# Design review: a minibinder for a cyanobacterial GCN5-related N-acetyltransferase

Target sequence: MHIQQDQDSIIIRCENSLDYLDISEINTLAFSSPNEAKLVELIRKSDRYLSELSLVAERDGKVVGHILYSYIDLVGQETFTVLGLAPLAVHPQFQRQGIGTALVKSSLEIANDQQEALVIVLGDPQFYNPPSAP

Starting binder, 65 residues: MKNIEQIIKFMKDNPGKIIITTPLGIISDSKELFIFFFSKELYEKLKKIAKEQYPNVKIEFFLFN

The two are predicted to dock like this:
Amino acid sequence: MHIQQDQDSIIIRCENSLDYLDISEINTLAFSSPNEAKLVELIRKSDRYLSELSLVAERDGKVVGHILYSYIDLVGQETFTVLGLAPLAVHPQFQRQGIGTALVKSSLEIANDQQEALVIVLGDPQFYNPPSAP
Amino acid sequence: MKNIEQIIKFMKDNPGKIIITTPLGIISDSKELFIFFFSKELYEKLKKIAKEQYPNVKIEFFLFN
Repeated sequence: MHIQQDQDSIIIRCENSLDYLDISEINTLAFSSPNEAKLVELIRKSDRYLSELSLVAERDGKVVGHILYSYIDLVGQETFTVLGLAPLAVHPQFQRQGIGTALVKSSLEIANDQQEALVIVLGDPQFYNPPSAP
Repeated sequence: MKNIEQIIKFMKDNPGKIIITTPLGIISDSKELFIFFFSKELYEKLKKIAKEQYPNVKIEFFLFN
């Protein structure tokens, strides 16, 4: 039996429906707002959803983090679709333990393997109502 | 790579700001962007174009290996 409870024991995997309540709670807590959890639910129902790029982080059998990508549009004279990253959430009680970094690194490896050219991070405070300002 | 020439054209055609929509239809007039790239050549090329075409947008570039 392998029991290792350090930072190397973080498991990154695709979400499944059994994670949905935990994902909703983590996003709500991390952003102090229901908006990001609602965005995740709406993306799942849309044609922009990428099941291979909705990942959870597990520690000690608990879901403690989530990261989601989706196709987004850049709008100008024409519309151009790229890969966007939002949201990224780590449960407040598990922050500063490398979980967010692991989620970002694992998800970027998947995006790269799928031959995406770039990823735009959506971090506009107006859009996500992030935690309090610095 | 299929998006590189399209994003370059987009950035050249829309100097000064970038408007983003999501599945919710939300539009953001962001003045600060964070972009991850998967090749050094794309990273260097777009970084140069951004400095020339978007001097008033703070764009942070990260190369992922």

The site on this acetyltransferase spanned two strands, around target Leu74 and Val121, their adjoining loops, and helical surfaces around Leu42 and Leu108. All structures and binding effects described here came from computational prediction, with no laboratory measurement. Each design was built on and compared with the working design, the best so far.

## 1. Phenylalanine 10 to arginine

Phe10, in the binder's first helix, lay against target Leu74, Val75, Gly76 and Phe80. Once arginine was introduced, the binder was predicted to be weaker, and no reliable pose emerged. A charged side chain probably suited this largely nonpolar patch poorly.

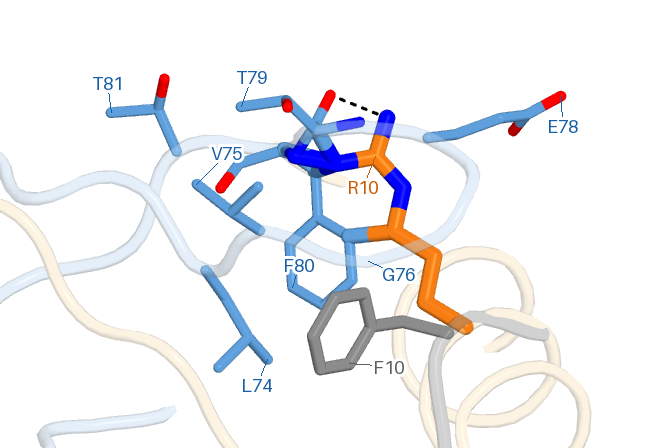
Phenylalanine 10 (gray) to arginine (orange), with target residues in blue, including Leu74 and Phe80. Only one of the repeated predictions is pictured each time, with dashes for its possible hydrogen bonds; some don't hold up in repeat predictions, and the text doesn't count them.

## 2. Phenylalanine 38 to methionine

The binder's loop residue Phe38 touched target Leu108, Ala111, Asn112 and Glu116 through Val119. Methionine was modelled as probably looser than the working design, with an uncertain binding position. A flexible chain may not fill this pocket as a broad ring does.

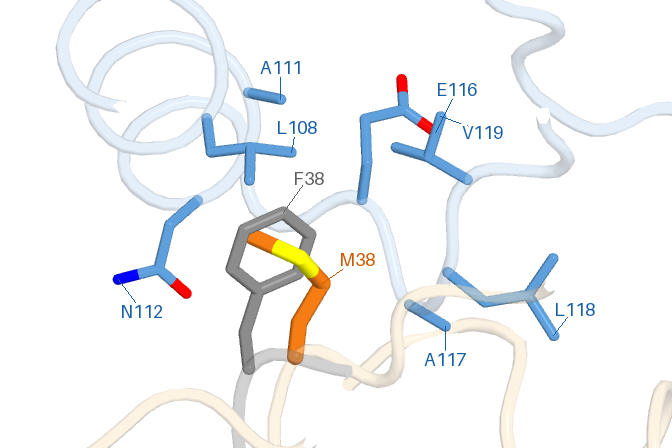
Phenylalanine 38 to methionine, near target Leu108, Asn112 and Leu118.

## 3. Leucine 42 to asparagine

Binder Leu42, in the second helix, rested on target Ala117. Asparagine seemed to enhance predicted affinity greatly and entered the working design. It only grazed Ala117, so the contacts did not explain the gain.

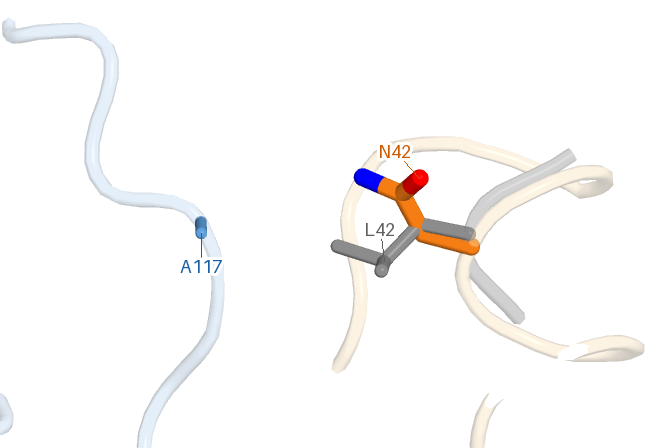
Leucine 42 to asparagine, beside target Ala117.

## 4. Phenylalanine 36 to histidine

Phe36, on the binder's third strand, contacted target Leu108 and Val121 and shared a backbone hydrogen bond with Val119. With histidine, the binder was predicted to be much weaker and could not be placed reliably. The smaller, polar ring was probably a poor partner for these hydrocarbon side chains.

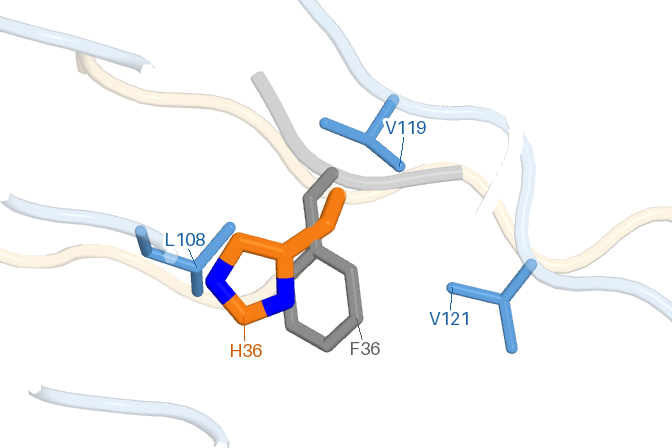
Phenylalanine 36 to histidine, near target Leu108, Val119 and Val121.

## 5. Phenylalanine 38 to leucine

Binder Phe38 bridged the target's Leu108 helix and Leu118 loop. Leucine was modelled as probably far looser than the working design. It reached only target Asn112. Taken with methionine, this suggested that the pocket needed the ring's size and shape as well as its hydrophobicity.

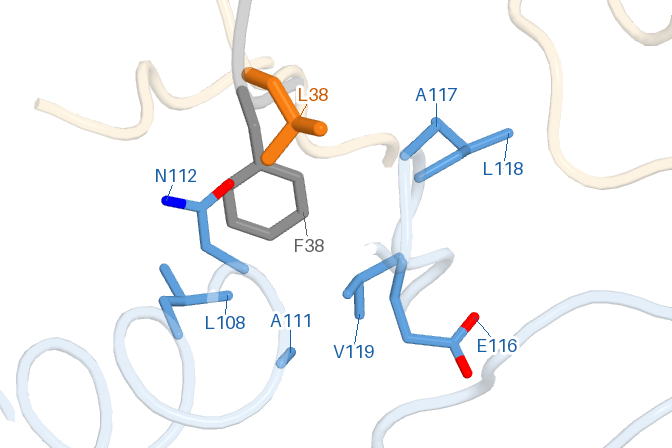
Phenylalanine 38 to leucine, near target Leu108, Asn112 and Leu118.

## 6. Phenylalanine 10 to leucine

In the working design, Phe10 covered target Leu74 through Gly76, Glu78 and Phe80. Leucine appeared to diminish predicted affinity sharply, leaving no trustworthy pose. Although nonpolar, it lacks the flat face that probably lay well against this strand and turn.

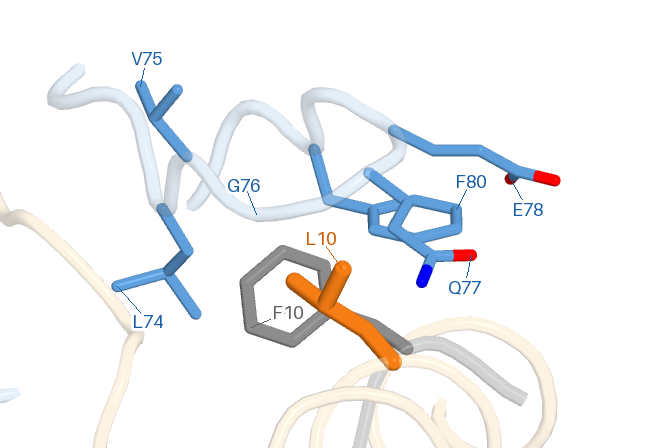
Phenylalanine 10 to leucine, near target Leu74, Gly76 and Phe80.

## 7. Isoleucine 35 to valine

Ile35, on the binder's third strand, touched target Leu118 and Ile120. Once valine replaced it, the modelled binder became weaker. Valine kept Leu118 but lost Ile120, probably because it is one carbon shorter.

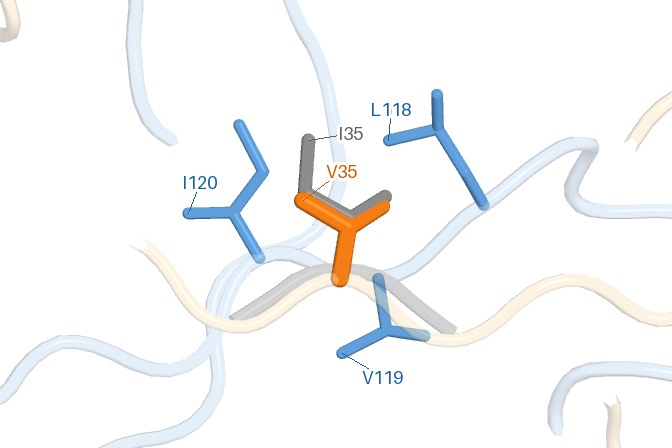
Isoleucine 35 to valine, beside target Leu118 and Ile120.

## 8. Phenylalanine 64 to methionine

Phe64, near the binder's C terminus, lay along target helix residues Lys105, Leu108 and Glu109. Methionine was predicted to bind far more loosely than the working design. It retained only Leu108, although the lost contacts alone did not establish the cause.

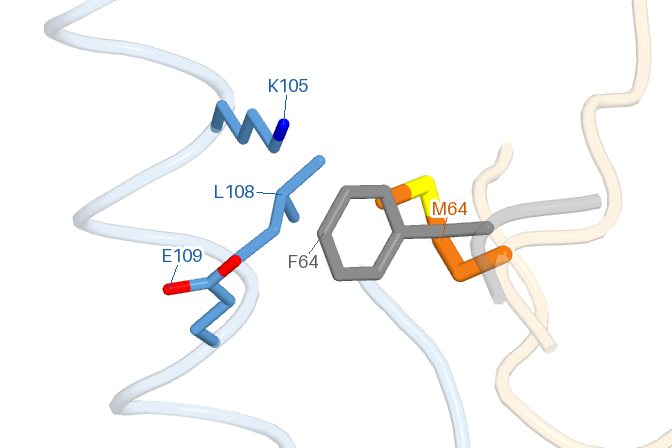
Phenylalanine 64 to methionine, near target Lys105, Leu108 and Glu109.

## 9. Serine 30 to phenylalanine

Ser30, in a binder loop, had no consistent contact with the target. Phenylalanine seemed to leave predicted affinity intact and was not kept. The ring found no lasting partner either, so the extra hydrophobic surface apparently went unused.

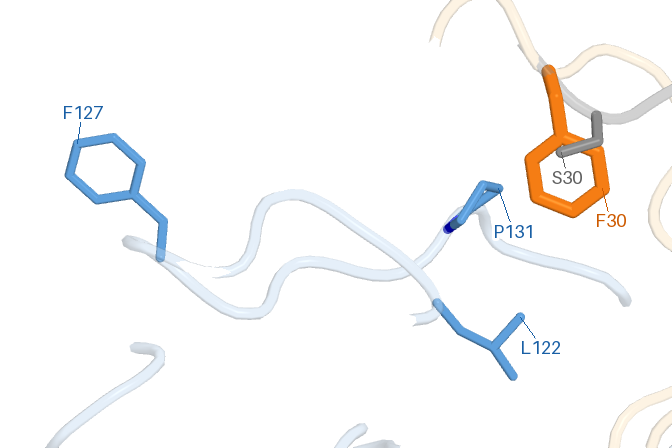
Serine 30 to phenylalanine, with target Leu122, Phe127 and Pro131.

## 10. Phenylalanine 64 to leucine

Binder Phe64 still spanned target Lys105, Leu108 and Glu109. With leucine in its place, the binder was expected to be much weaker. No dependable pose remained to show why, but hydrophobicity alone was apparently insufficient here.

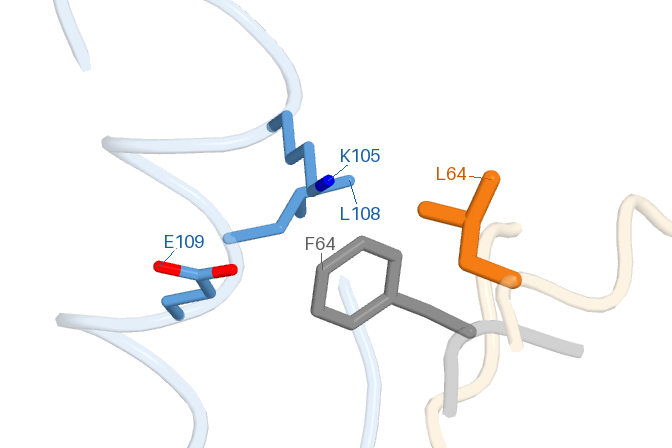
Phenylalanine 64 to leucine, near target Lys105, Leu108 and Glu109.

## 11. Phenylalanine 37 to alanine

Phe37, on the binder's third strand, leaned on target Leu118. Alanine was modelled as probably tighter and joined the working design. It merely brushed target Ala117, but binder Asn3 now reached Ala117 and binder Leu46 reached Leu118. Removing the ring may have let these neighbours settle closer.

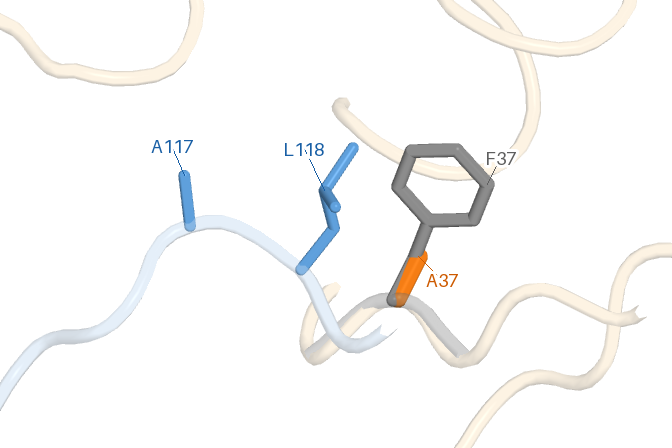
Phenylalanine 37 to alanine, beside target Ala117 and Leu118.

## 12. Isoleucine 19 to glutamine

Ile19, on the binder's first strand, touched target Val75 and paired with its backbone. Glutamine appeared to leave predicted affinity about the same and was not adopted. Both interactions survived, though binder Pro23 lost target Arg48. Backbone pairing probably mattered more than side-chain identity.

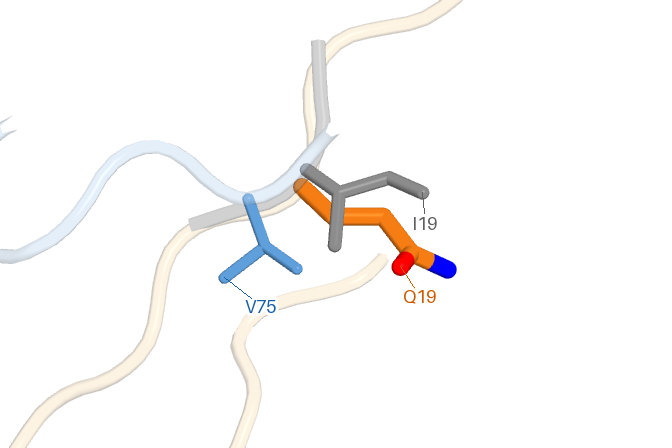
Isoleucine 19 to glutamine, beside target Val75.

## 13. Phenylalanine 34 to asparagine and phenylalanine 64 to valine

Binder Phe34 touched target Val121 and paired with its backbone, while Phe64 covered target Lys105, Leu108 and Glu109. Once both changes were introduced, the binder was predicted to be neither tighter nor weaker, and neither was kept.

Asn34 preserved both Val121 interactions. Val64 touched only Leu108, as methionine had, so contacts did not explain the milder outcome. A ring at 64 was apparently dispensable in this setting, though valine was never tried alone.

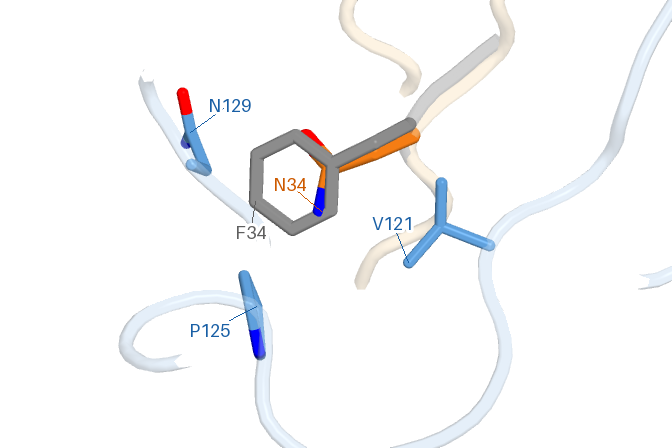
Phenylalanine 34 to asparagine, near target Val121 and Pro125.

## 14. Threonine 22 to arginine and leucine 46 to alanine

Thr22, on the binder's first strand, grazed target Ile72, Leu122 and Phe127, while binder Leu46 contacted target Leu118. The pair was modelled as probably far looser than the working design, without a credible pose. A bulky charge among nonpolar residues, the loss of leucine packing, or both could have been responsible.

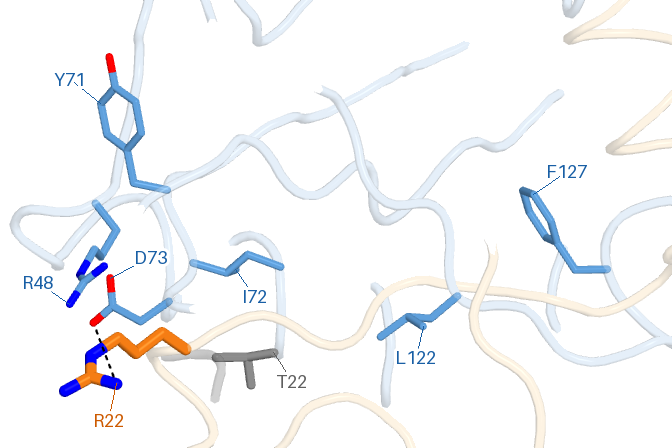
Threonine 22 to arginine, near target Ile72, Leu122 and Phe127.

## 15. Phenylalanine 10 to glutamine

Binder Phe10 sat against target Leu74 through Gly76 and Phe80. Glutamine seemed to diminish predicted affinity. It kept Gly76 and Phe80 and hydrogen-bonded to the target backbone at Gln77 and Glu78, but lost Leu74 and Val75. The binder's N-terminal contacts also shifted, with Ile7 leaving target Leu118. The new polar bonds apparently could not replace the ring's packing.

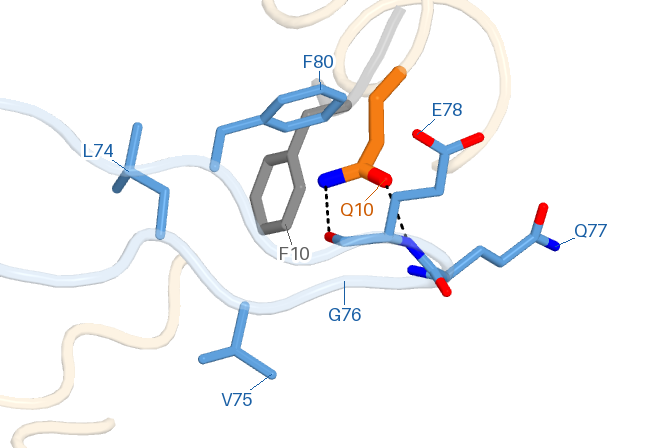
Phenylalanine 10 to glutamine, near target Leu74, Gln77, Glu78 and Phe80.

## 16. Leucine 24 to aspartate

Leu24, in a binder loop, touched target Leu39, Leu42 and Tyr128. With aspartate, the binder was predicted to be tighter, and the change was carried forward. Asp24 kept only Leu39, while binder Pro23 gained target Ile72 and binder Asn3 lost Ala117. The loop may have settled differently, but these contacts did not clearly explain the gain.

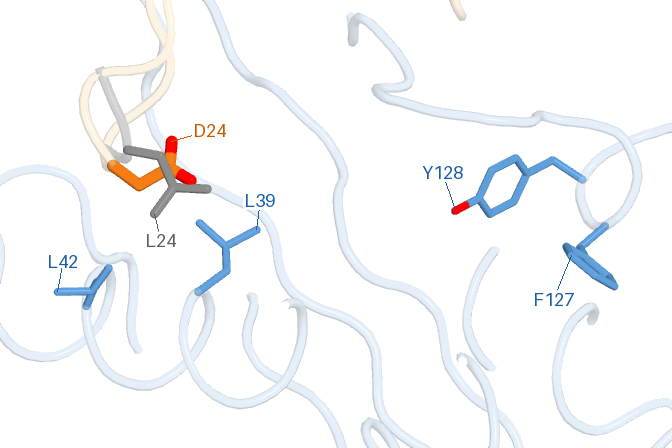
Leucine 24 to aspartate, near target Leu39, Leu42 and Tyr128.

## 17. Isoleucine 19 to leucine

Binder Ile19 met target Val75 through both side chain and backbone. Leucine was modelled as probably indistinguishable from the working design, which stayed unchanged. The backbone bond persisted without the side-chain contact, and binder Pro23 again lost target Arg48. As with glutamine, strand pairing seemed to be what counted.

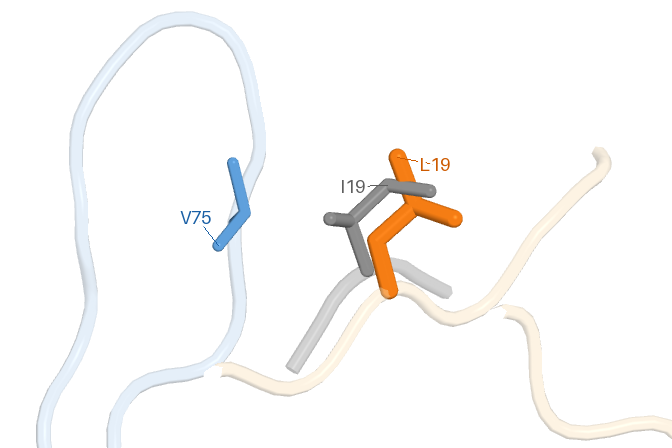
Isoleucine 19 to leucine, beside target Val75.

## 18. Threonine 21 to lysine and phenylalanine 62 to isoleucine

Thr21, on the binder's first strand, paired with the backbone of target Asp73, and Phe62, on the fourth, touched target Pro130. Together the changes seemed to enhance predicted affinity, and both entered the working design.

Lys21 kept the backbone bond, while Ile62 had no consistent target contact. Binder Phe36 gained packing against target Val119, and Pro23 lost Ile72. Lysine might have complemented Asp73's negative charge, but no salt bridge appeared, and neither change could be credited separately.

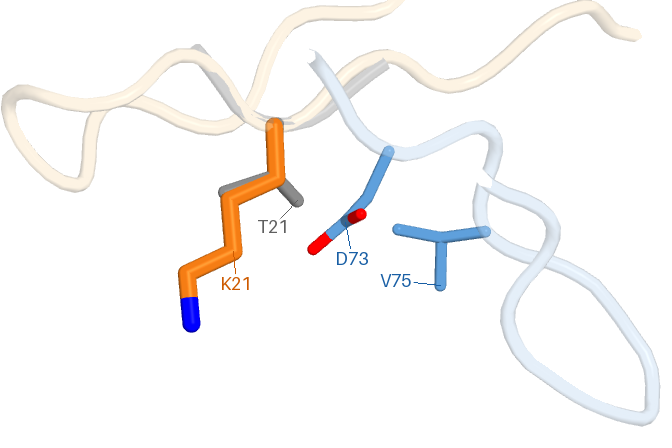
Threonine 21 to lysine, near target Asp73 and Val75.

## 19. Phenylalanine 34 to tyrosine

Binder Phe34 touched target Val121 and Pro125 and paired with the Val121 backbone. Once tyrosine was introduced, the modelled binder was neither tighter nor weaker, and phenylalanine stayed. These interactions all held, although binder Ile20 lost target Ile72 and Phe38 lost Ala111. The added hydroxyl apparently contributed little.

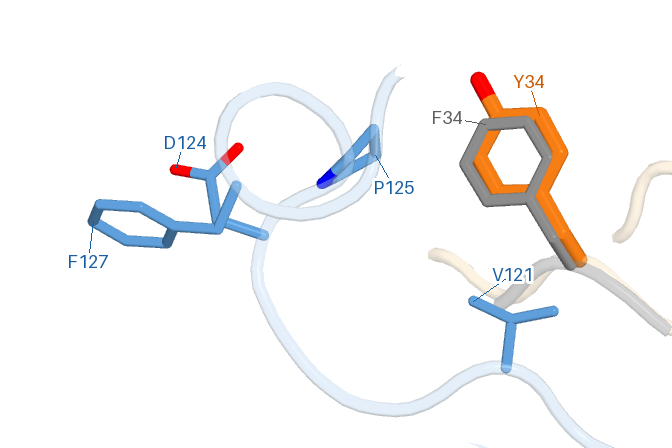
Phenylalanine 34 to tyrosine, near target Val121 and Pro125.

## The final design and what the target wants

Design 18 was the best overall, with a confidently modelled interface and far stronger predicted binding than the start. It carried the changes to Lys21, Asp24, Ala37, Asn42 and Ile62.

Final sequence: MKNIEQIIKFMKDNPGKIIIKTPDGIISDSKELFIFAFSKENYEKLKKIAKEQYPNVKIEFILFN

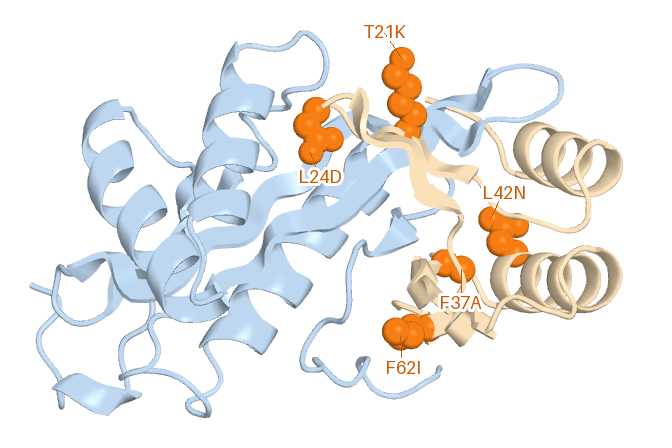
The final complex, with the target pale blue, the binder pale orange and the side chains changed from the start as orange spheres.

The predictions favored a binder that paired backbones with two target strands: binder positions 19 and 21 with Val75 and Asp73, and 34 and 36 with Val121 and Val119. Side chains at 19 and 34 appeared tolerant of change.

Three binder phenylalanines seemed to carry the packing: Phe10 against target Leu74 and Phe80, Phe36 against Leu108 and Val121, and Phe38 between Leu108 and Leu118. Every replacement tried for them lowered predicted affinity. Binder position 35 favored isoleucine, long enough to reach target Ile120. At binder position 64, phenylalanine was the safest choice, with valine tolerated alongside Asn34.

Elsewhere on the binder, the predictions favored less hydrophobic bulk: alanine at 37, asparagine at 42 and aspartate at 24. They supported Lys21 and Ile62 only as a pair. They argued against methionine or leucine at 64, and against combining Arg22 with Ala46.